User: The residue that stands out at this site is a tyrosine on a helix of the target, with a leucine and a serine close by and a strand edge alongside. The target is UPF0102 protein B5F81_07885 from Muribaculaceae, and the starting binder is a nanobody, numbered here sequentially along the chain.

Target sequence: MDGRRHSVGKAGEDAAAAYLESLGHEILARGWRNGHLEVDIISETGKYLHFVEVKTRFFPEVTPASAVNRAKMLNMCRAARAYLAMHPASKEVRFDVVAVSANDRGGAIIEYIEDAFLPFF

Starting nanobody: QVQLVESGGGLVQAGGSLRLSCAASGFTFSIKGSGWYRQAPGKEREFVAAIHRGGGKTYYADSVKGRFTISRDNAKNTVYLQMNSLKPEDTAVYYCAVFQSLSGGSNIVELYWGQGTQVTVSS

In silico complex, binder last:
């Protein structure tokens, strides 16, 4: 994915992390890398280990937050396996999306989609 | 428009206490959650505490558990952080954060930050 020009900036990732923390997530890692695999946020709740993609929406009313391509989904699965090989855990894995756009006041508009990679049916 | 005003910061000796307040006004829709964050010079902003709407669930960073208590007064639209047993390591600018639910039937929230209030703990 050629995502450098479309990747969320630090302020957007900070807003995503703040929202997850407000929901009771413990942030375990940000910008986690293993070789070419990357995960924007890894977090933990009581029952779940969350692998979170943070995406920027330039036009929130036009671009749905749930839009996720298959290649990204497969890379997130590979990243989760790599992470668990290094950090064994008994919690259920979830793949989530946080869509972020800046507001006019230094904050953000945030939509959180839990379990965004549910099977295509 | 939403406005957040933090107060209650200042200089205090180690072992002392402070109570921070964040008064929120201008909301059109319900507040889904609120929290406190802090940033020391040269460090990243870090999570301190959060409280969900209704005040039933609270969350704390490990570094402040047992010493800090977050609470809210819905009648005053104010979130508090009671800080006890303060340590020099607690020195930072403290920011409140508020998440307002947006109407329209979606689970979209808007994040607002306060301007920050300085807390300085001397030894």
């Amino acid at each position: 994915m050629d995502g450098r020009r479309h990747s969320v900036g630090k302020a957007g990732e900070d807003a995503a992390a703040a929202y997850l923390e407000s929901l009771g997530h413990e942030i375990l890692a940000r910008g986690w890398r293993n070789g070419h695999l990357e995960v924007d946020i890894i977090s933990e709740t009581g029952k779940y280990l969350h692998f979170v993609e943070v995406k920027t929406r330039f036009f929130p009313e036009v671009t749905p937050a749930s839009a996720v391509n298959r290649a990204k989904m497969l890379n997130m699965c590979r990243a989760a396996r790599a992470y668990l090989a290094m950090h064994p855990a008994s919690k259920e894995v979830r793949f989530d999306v946080v869509a972020v756009s800046a507001n006019d006041r230094g904050g953000a508009i945030i939509e959180y989609i839990e379990d965004a990679f549910l099977p295509f049916f | 428009q939403v406005q957040l005003v933090e107060s209650g910061g200042g200089l205090v000796q180690a072992g002392g206490s402070l109570r921070l307040s964040c008064a929120a006004s201008g909301f059109t829709f319900s507040i889904k959650g609120s929290g406190w964050y802090r940033q020391a010079p040269g460090k990243e902003r870090e999570f301190v505490a959060a409280i969900h709407r209704g005040g039933g669930k609270t969350y704390y960073a490990d570094s402040v558990k047992g010493r800090f208590t977050i609470s809210r007064d819905n009648a005053k639209n104010t979130v508090y952080l009671q800080m006890n047993s303060l340590k020099p390591e607690d020195t930072a600018v403290y920011y409140c954060a508020v998440f307002q639910s947006l109407s329209g039937g979606s689970n979209i929230v808007e994040l607002y930050w306060g301007q920050g209030t300085q807390v300085t703990v001397s030894s």

How does the nanobody engage that tyrosine, and how far can the answer be trusted?

Reply: The tyrosine is target Tyr19. In the starting model, binder Phe99 and Val109, both in CDR3, pack on it. CDR3 also runs along the target strand: the backbones of Val109 and Leu111 hydrogen-bond with those of target Ile110 and Ala108. Charge pairs frame the site, with binder Glu44 facing target Lys10 and binder Glu110 facing target Arg105. As for trust, the structures and the rankings are all computed, and no experiment stands behind them.

User: Begin with CDR3. The first step tries p.Phe99Leu+p.Ile108Thr, trimming an aromatic ring and making a greasy side chain polar. What happens?

Reply: The pair ranks far worse than the starting design, which stays the baseline. Phe99 packs on target Ala18, Tyr19, Ser22 and Ile110, while Ile108 packs on target Glu111. The variant has no reliably modelled placement, so its new contacts can't be read. Losing the aromatic ring may matter, but this step can't separate the two substitutions.

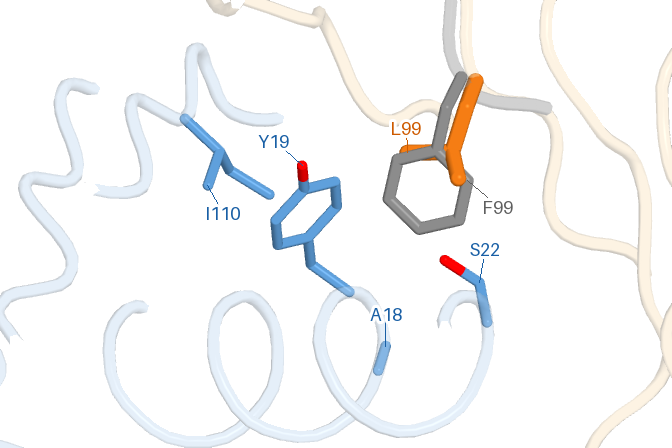
p.Phe99Leu, with the old side chain in gray, the new one in orange and target Ala18, Tyr19, Ser22 and Ile110 in blue. Only one of the repeated predictions is pictured each time, with dashes for its possible hydrogen bonds; some don't hold up in repeat predictions, and the text doesn't count them.

User: Next is CDR1, with p.Phe29Tyr. It adds a hydroxyl to an aromatic ring. Does that register?

Reply: It does: the variant ranks better and becomes the baseline, so Tyr29 is carried forward. The contacts offer little explanation, because neither Phe29 nor Tyr29 has a steady contact with the target. The one gain is elsewhere, where binder Tyr112 now packs on target Arg105. Any benefit from residue 29 would have to be indirect.

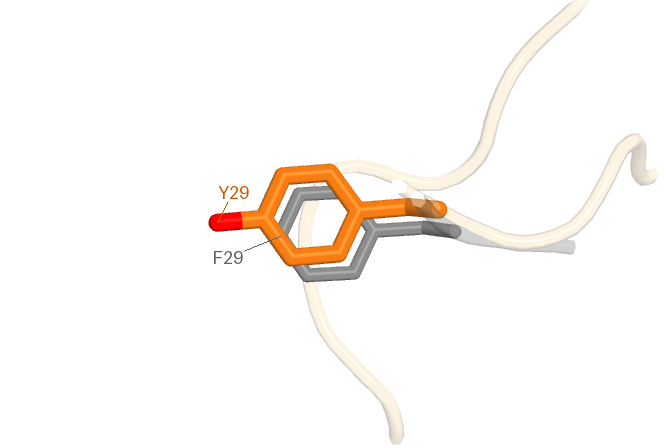
p.Phe29Tyr in CDR1, where no target residue is close enough to be drawn.

User: On that baseline, the next step changes CDR2 twice: p.His52Glu+p.Gly54Ser. One substitution brings in a negative charge, the other a small polar side chain. How does the pair fare?

Reply: It is predicted to be strongly deleterious, and the baseline keeps His52 and Gly54. His52 packs on target Leu23, whereas Gly54 has no steady contact to lose. A charged glutamate is probably a poor match for a leucine, which makes p.His52Glu the likelier culprit. That remains a suspicion, since the two changes come together and the variant's own placement is too uncertain to read.

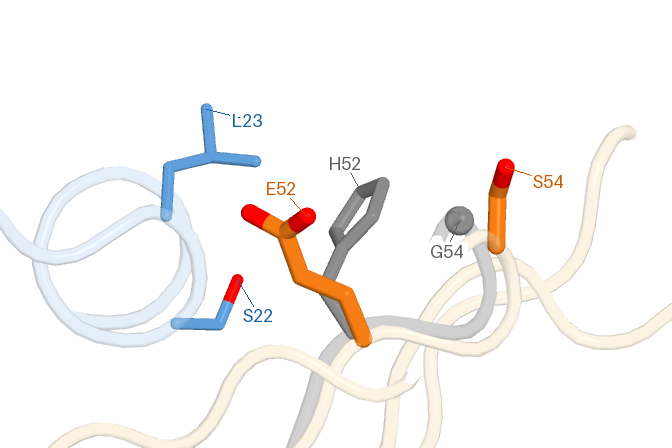
p.His52Glu+p.Gly54Ser laid onto the baseline's pose, near target Ser22 and Leu23.

User: Back in CDR3, p.Asn107Ser keeps a polar side chain but shortens it. Does the length matter?

Reply: Apparently not much. The substitution is predicted to be neutral, and the baseline retains Asn107. The asparagine side chain hydrogen-bonds to the backbone of target Tyr112; the serine makes only slight contact with target Ile110, Glu111 and Tyr112. Serine's shorter reach plausibly explains the lost bond, yet the ranking suggests that this bond is not decisive.

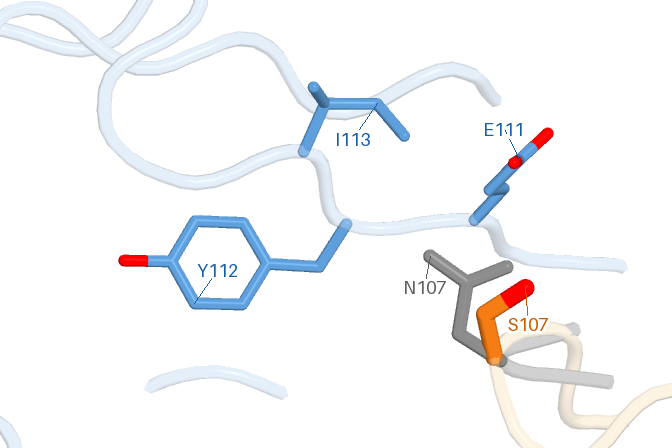
p.Asn107Ser beside target Glu111, Tyr112 and Ile113.

User: Then p.Val109Glu, which puts a charge in the middle of CDR3. What is the prediction?

Reply: This one is expected to hurt badly, so Val109 stays. The valine packs on target Tyr19, and its backbone pairs with that of target Ile110. No dependable arrangement emerges for the glutamate, so what replaces those contacts is unknown. The likely problem is a charged side chain in a spot lined by an aromatic ring and an isoleucine.

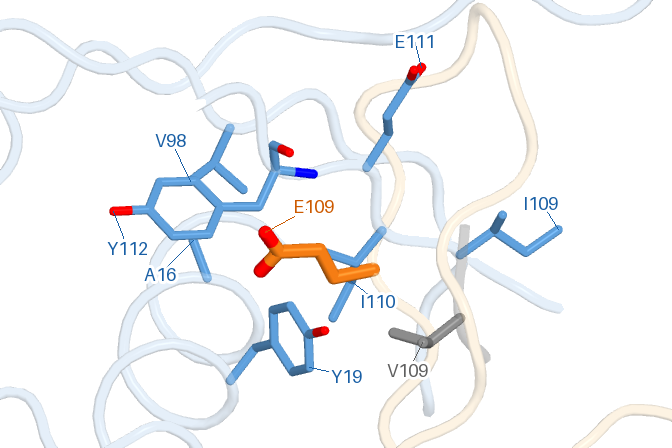
p.Val109Glu laid onto the baseline's pose, among target residues that include Tyr19, Ile109, Ile110 and Tyr112.

User: In CDR1, p.Gly33Asn gives a bare position a polar side chain. Is there anything for it to reach?

Reply: There is, and the variant ranks far better, so Asn33 joins Tyr29 in the baseline. Gly33 has no steady target contact, while Asn33 hydrogen-bonds to target Ser22. A polar side chain suits a serine, which is a reasonable explanation for the gain. It outweighs some changes elsewhere: binder Leu111 loses a backbone hydrogen bond to target Asn103, binder Tyr112 no longer packs on target Arg105, and binder Glu44 now lies near the like-charged target Asp14.

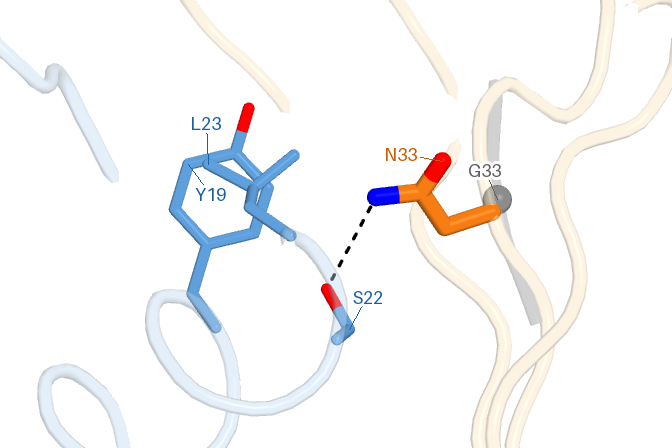
p.Gly33Asn near target Tyr19, Ser22 and Leu23.

User: With Tyr29 and Asn33 in place, the next step is p.Lys32Phe+p.Leu111Ile. It swaps a charge for a ring in CDR1 and reshapes an aliphatic side chain in CDR3. Better or worse?

Reply: Far worse, and neither substitution is kept. Lys32 hydrogen-bonds to target Tyr19, but Phe32 packs on target Leu23 instead. At 111, isoleucine keeps the backbone pairing with target Ala108 and the packing on Ala108 and Ile110, losing only the contact with target Ala15. Asn107 also loses its bond to the backbone of target Tyr112. Phenylalanine's side chain cannot hydrogen-bond to Tyr19, which may be the larger loss, but the pair leaves the blame unassigned.

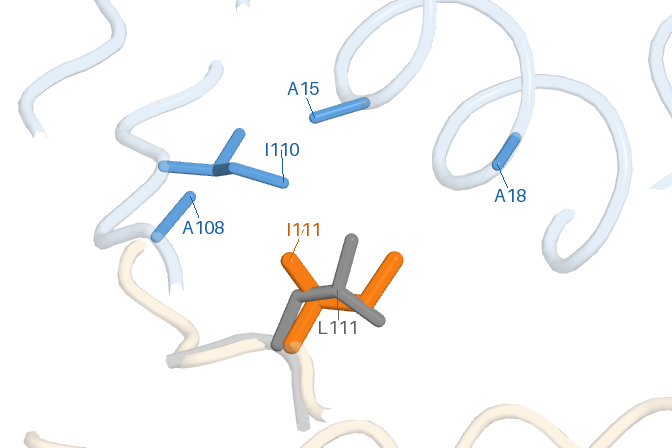
p.Leu111Ile beside target Ala15, Ala18, Ala108 and Ile110.

User: The following step stays at that CDR3 position with p.Leu111Val alone. Does a smaller aliphatic side chain do the job?

Reply: It ranks about the same, so the baseline is unchanged. Valine gives up the packing on target Ala15 while keeping Ala108, Ile110 and the backbone pairing. Those are the contacts Ile111 shows in the previous step, which shifts suspicion towards p.Lys32Phe there without proving it. A shorter hydrophobic side chain seems to be enough here.

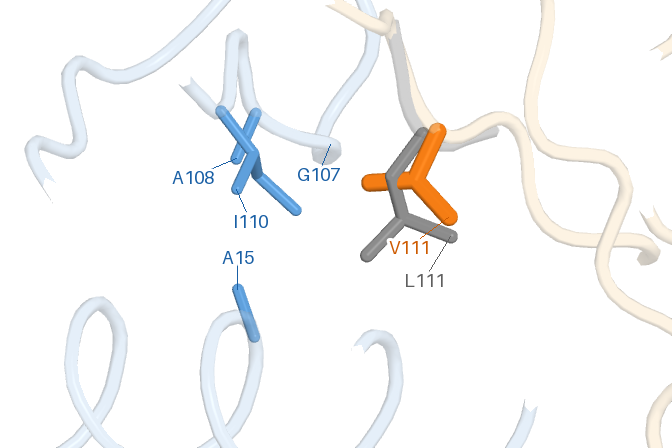
p.Leu111Val beside target Ala15, Gly107, Ala108 and Ile110.

User: What about p.Asn33Pro, at the CDR1 position that now carries asparagine?

Reply: It is a far poorer predicted binder, and Asn33 remains. The asparagine's hydrogen bond to target Ser22 disappears, and proline merely packs against that serine. Proline's side chain has no polar group to offer, which fits both this drop and the earlier gain from asparagine.

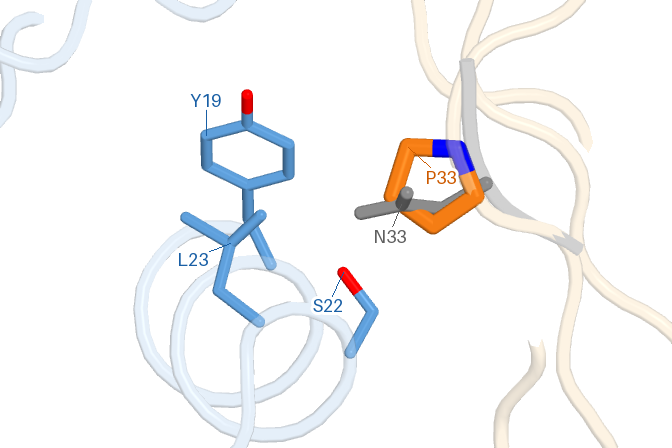
p.Asn33Pro near target Tyr19, Ser22 and Leu23.

User: Now a pair spanning CDR2 and CDR3: p.Tyr59Phe+p.Phe99Ile. One removes a hydroxyl, the other replaces a ring with a branched aliphatic side chain. Is the pair tolerated?

Reply: Yes, it is predicted to be neutral overall, and the baseline stands. Phe59 packs on target Leu23 and Gly24 just as Tyr59 does, so the hydroxyl looks dispensable. Ile99 keeps target Tyr19 but loses Ala18 and Ser22. New contacts may compensate: His52 hydrogen-bonds to the backbone of target Ser22, and binder Tyr112 packs on target Arg105. Since the changes arrive together, one could be masking the other.

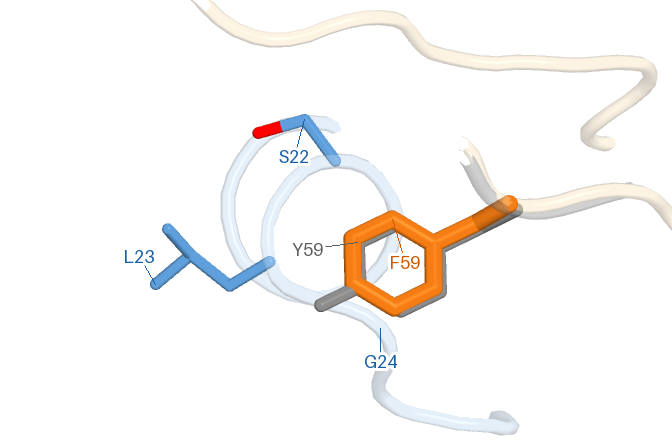
p.Tyr59Phe beside target Ser22, Leu23 and Gly24.

User: The next step is p.Ser106Pro, within the CDR3 loop. Does a residue like that affect binding?

Reply: The prediction says it does, since the variant ranks far worse and Ser106 is retained. Neither serine nor proline makes a steady contact with the target, so the effect is probably indirect. Proline restricts the backbone, which may disturb the loop; neighbouring Asn107 does lose its hydrogen bond to the backbone of target Tyr112. That loss alone is a weak explanation, because p.Asn107Ser, which loses it too, is neutral.

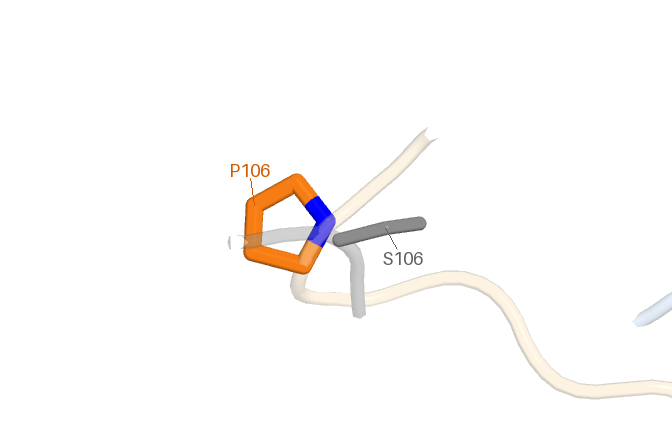
p.Ser106Pro in CDR3, where no target residue is close enough to be drawn.

User: Residue 99 comes up again, this time with p.Phe99Leu by itself. What does isolating it show?

Reply: Alone, it is still expected to hurt badly, so Phe99 stays. Phenylalanine packs on target Ala18, Tyr19 and Ser22; leucine holds on to Tyr19 only. It is tempting to blame the lost contacts, but Ile99 shows the same reduced packing in a pair that ranks level. The contacts therefore don't explain why leucine does so poorly.

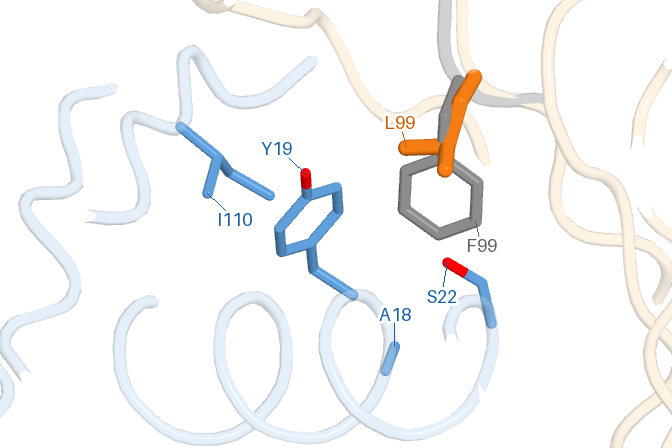
p.Phe99Leu on the newer baseline, beside target Ala18, Tyr19, Ser22 and Ile110.

User: Two substitutions from earlier pairs now meet in p.Gly54Ser+p.Ile108Thr. How does this combination rank?

Reply: It ranks better, and both are carried forward, giving a baseline with Tyr29, Asn33, Ser54 and Thr108. Ser54, like Gly54, has no steady target contact. Ile108 packs on target Glu111, while Thr108 only grazes Arg57, Ile109, Ile110 and Glu111. A polar threonine may sit more comfortably near charged residues than isoleucine does. Elsewhere, Leu111 regains its backbone hydrogen bond to target Asn103, and binder Tyr112 packs on target Arg105. The gain belongs to the pair, as neither change is tested alone.

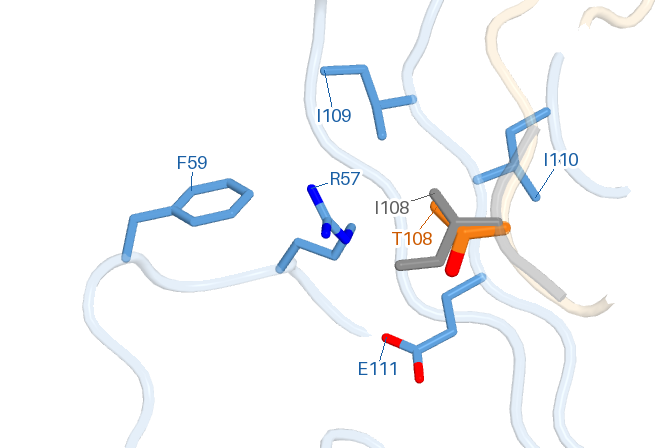
p.Ile108Thr near target Arg57, Phe59, Ile109, Ile110 and Glu111.

User: On this baseline, p.Phe99Tyr keeps the ring and adds a hydroxyl. Does the extra polar group pay off?

Reply: It makes no real difference to the ranking, so Phe99 is kept. Tyr99 gains a hydrogen bond to the backbone of target Ala18 and still packs on Tyr19 and Ser22, but it gives up the packing on Ile110. The gain and the loss may roughly cancel.

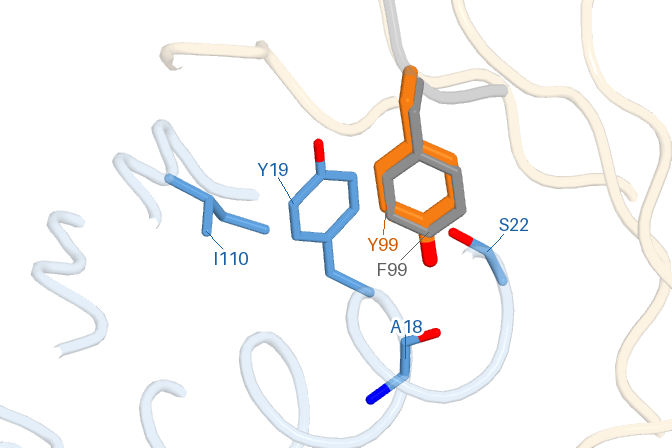
p.Phe99Tyr beside target Ala18, Tyr19, Ser22 and Ile110.

User: And p.Val109Met, a longer side chain that is still hydrophobic?

Reply: It ranks worse, though not as drastically as glutamate there, and Val109 remains. Methionine still packs on target Tyr19 and keeps the backbone pairing with target Ile110, but its side chain no longer packs on that isoleucine. Nearby, Lys32 loses its hydrogen bond to Tyr19, while binder Tyr112 gains bonds to target Asn103 and Arg105. The extra length may fit this spot less well than compact valine.

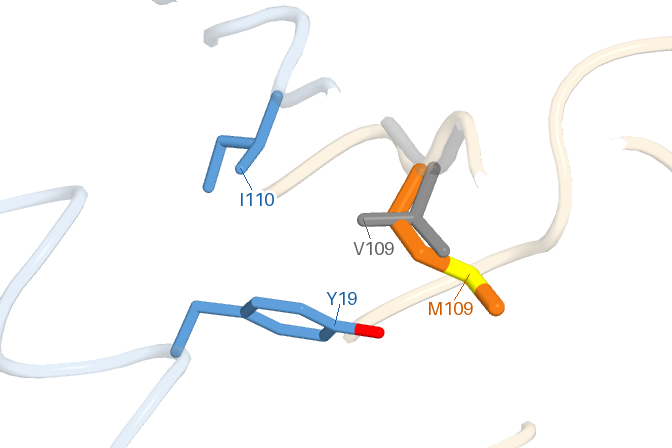
p.Val109Met beside target Tyr19 and Ile110.

User: So which design comes out on top, and how does it compare with the start?

Reply: The best is the current baseline, p.Phe29Tyr+p.Gly33Asn+p.Gly54Ser+p.Ile108Thr, which ranks far better than the starting nanobody.

Final nanobody: QVQLVESGGGLVQAGGSLRLSCAASGFTYSIKNSGWYRQAPGKEREFVAAIHRSGGKTYYADSVKGRFTISRDNAKNTVYLQMNSLKPEDTAVYYCAVFQSLSGGSNTVELYWGQGTQVTVSS

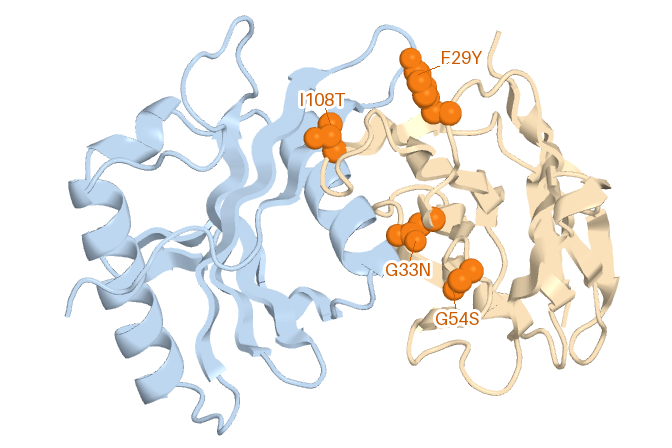
The whole final complex, with the target in pale blue, the binder in pale orange and the side chains that differ from the start as orange spheres.

User: What does this target want from a binder, then?

Reply: The predictions favor a hydrophobic CDR3 core around target Tyr19 and Ile110. Position 109 should be compact and uncharged: valine outranks methionine, and glutamate fares far worse. Position 99 suits phenylalanine or tyrosine; leucine is best avoided, while isoleucine is tolerated in the one pair that includes it. Position 111 accepts leucine or valine, alongside backbone pairing with the target strand.

In CDR1, position 33 wants a side chain that can hydrogen-bond to target Ser22, as asparagine does and proline cannot. Keeping Lys32 near Tyr19 looks prudent, though its replacement is tried only in a pair. In CDR2, an aromatic residue at 59 covers Leu23 and Gly24, and a negative charge at 52 is suspect but not proven harmful. Threonine at 108 and serine at 54 are favored together, with the credit unshared.

Contacts are not everything. Tyrosine at 29 helps and proline at 106 hurts without either touching the target steadily, so loop shape deserves care too. Finally, the pairings of Glu44 with target Lys10 and of Glu110 with target Asn103 are sensible to preserve, although no substitution tests them.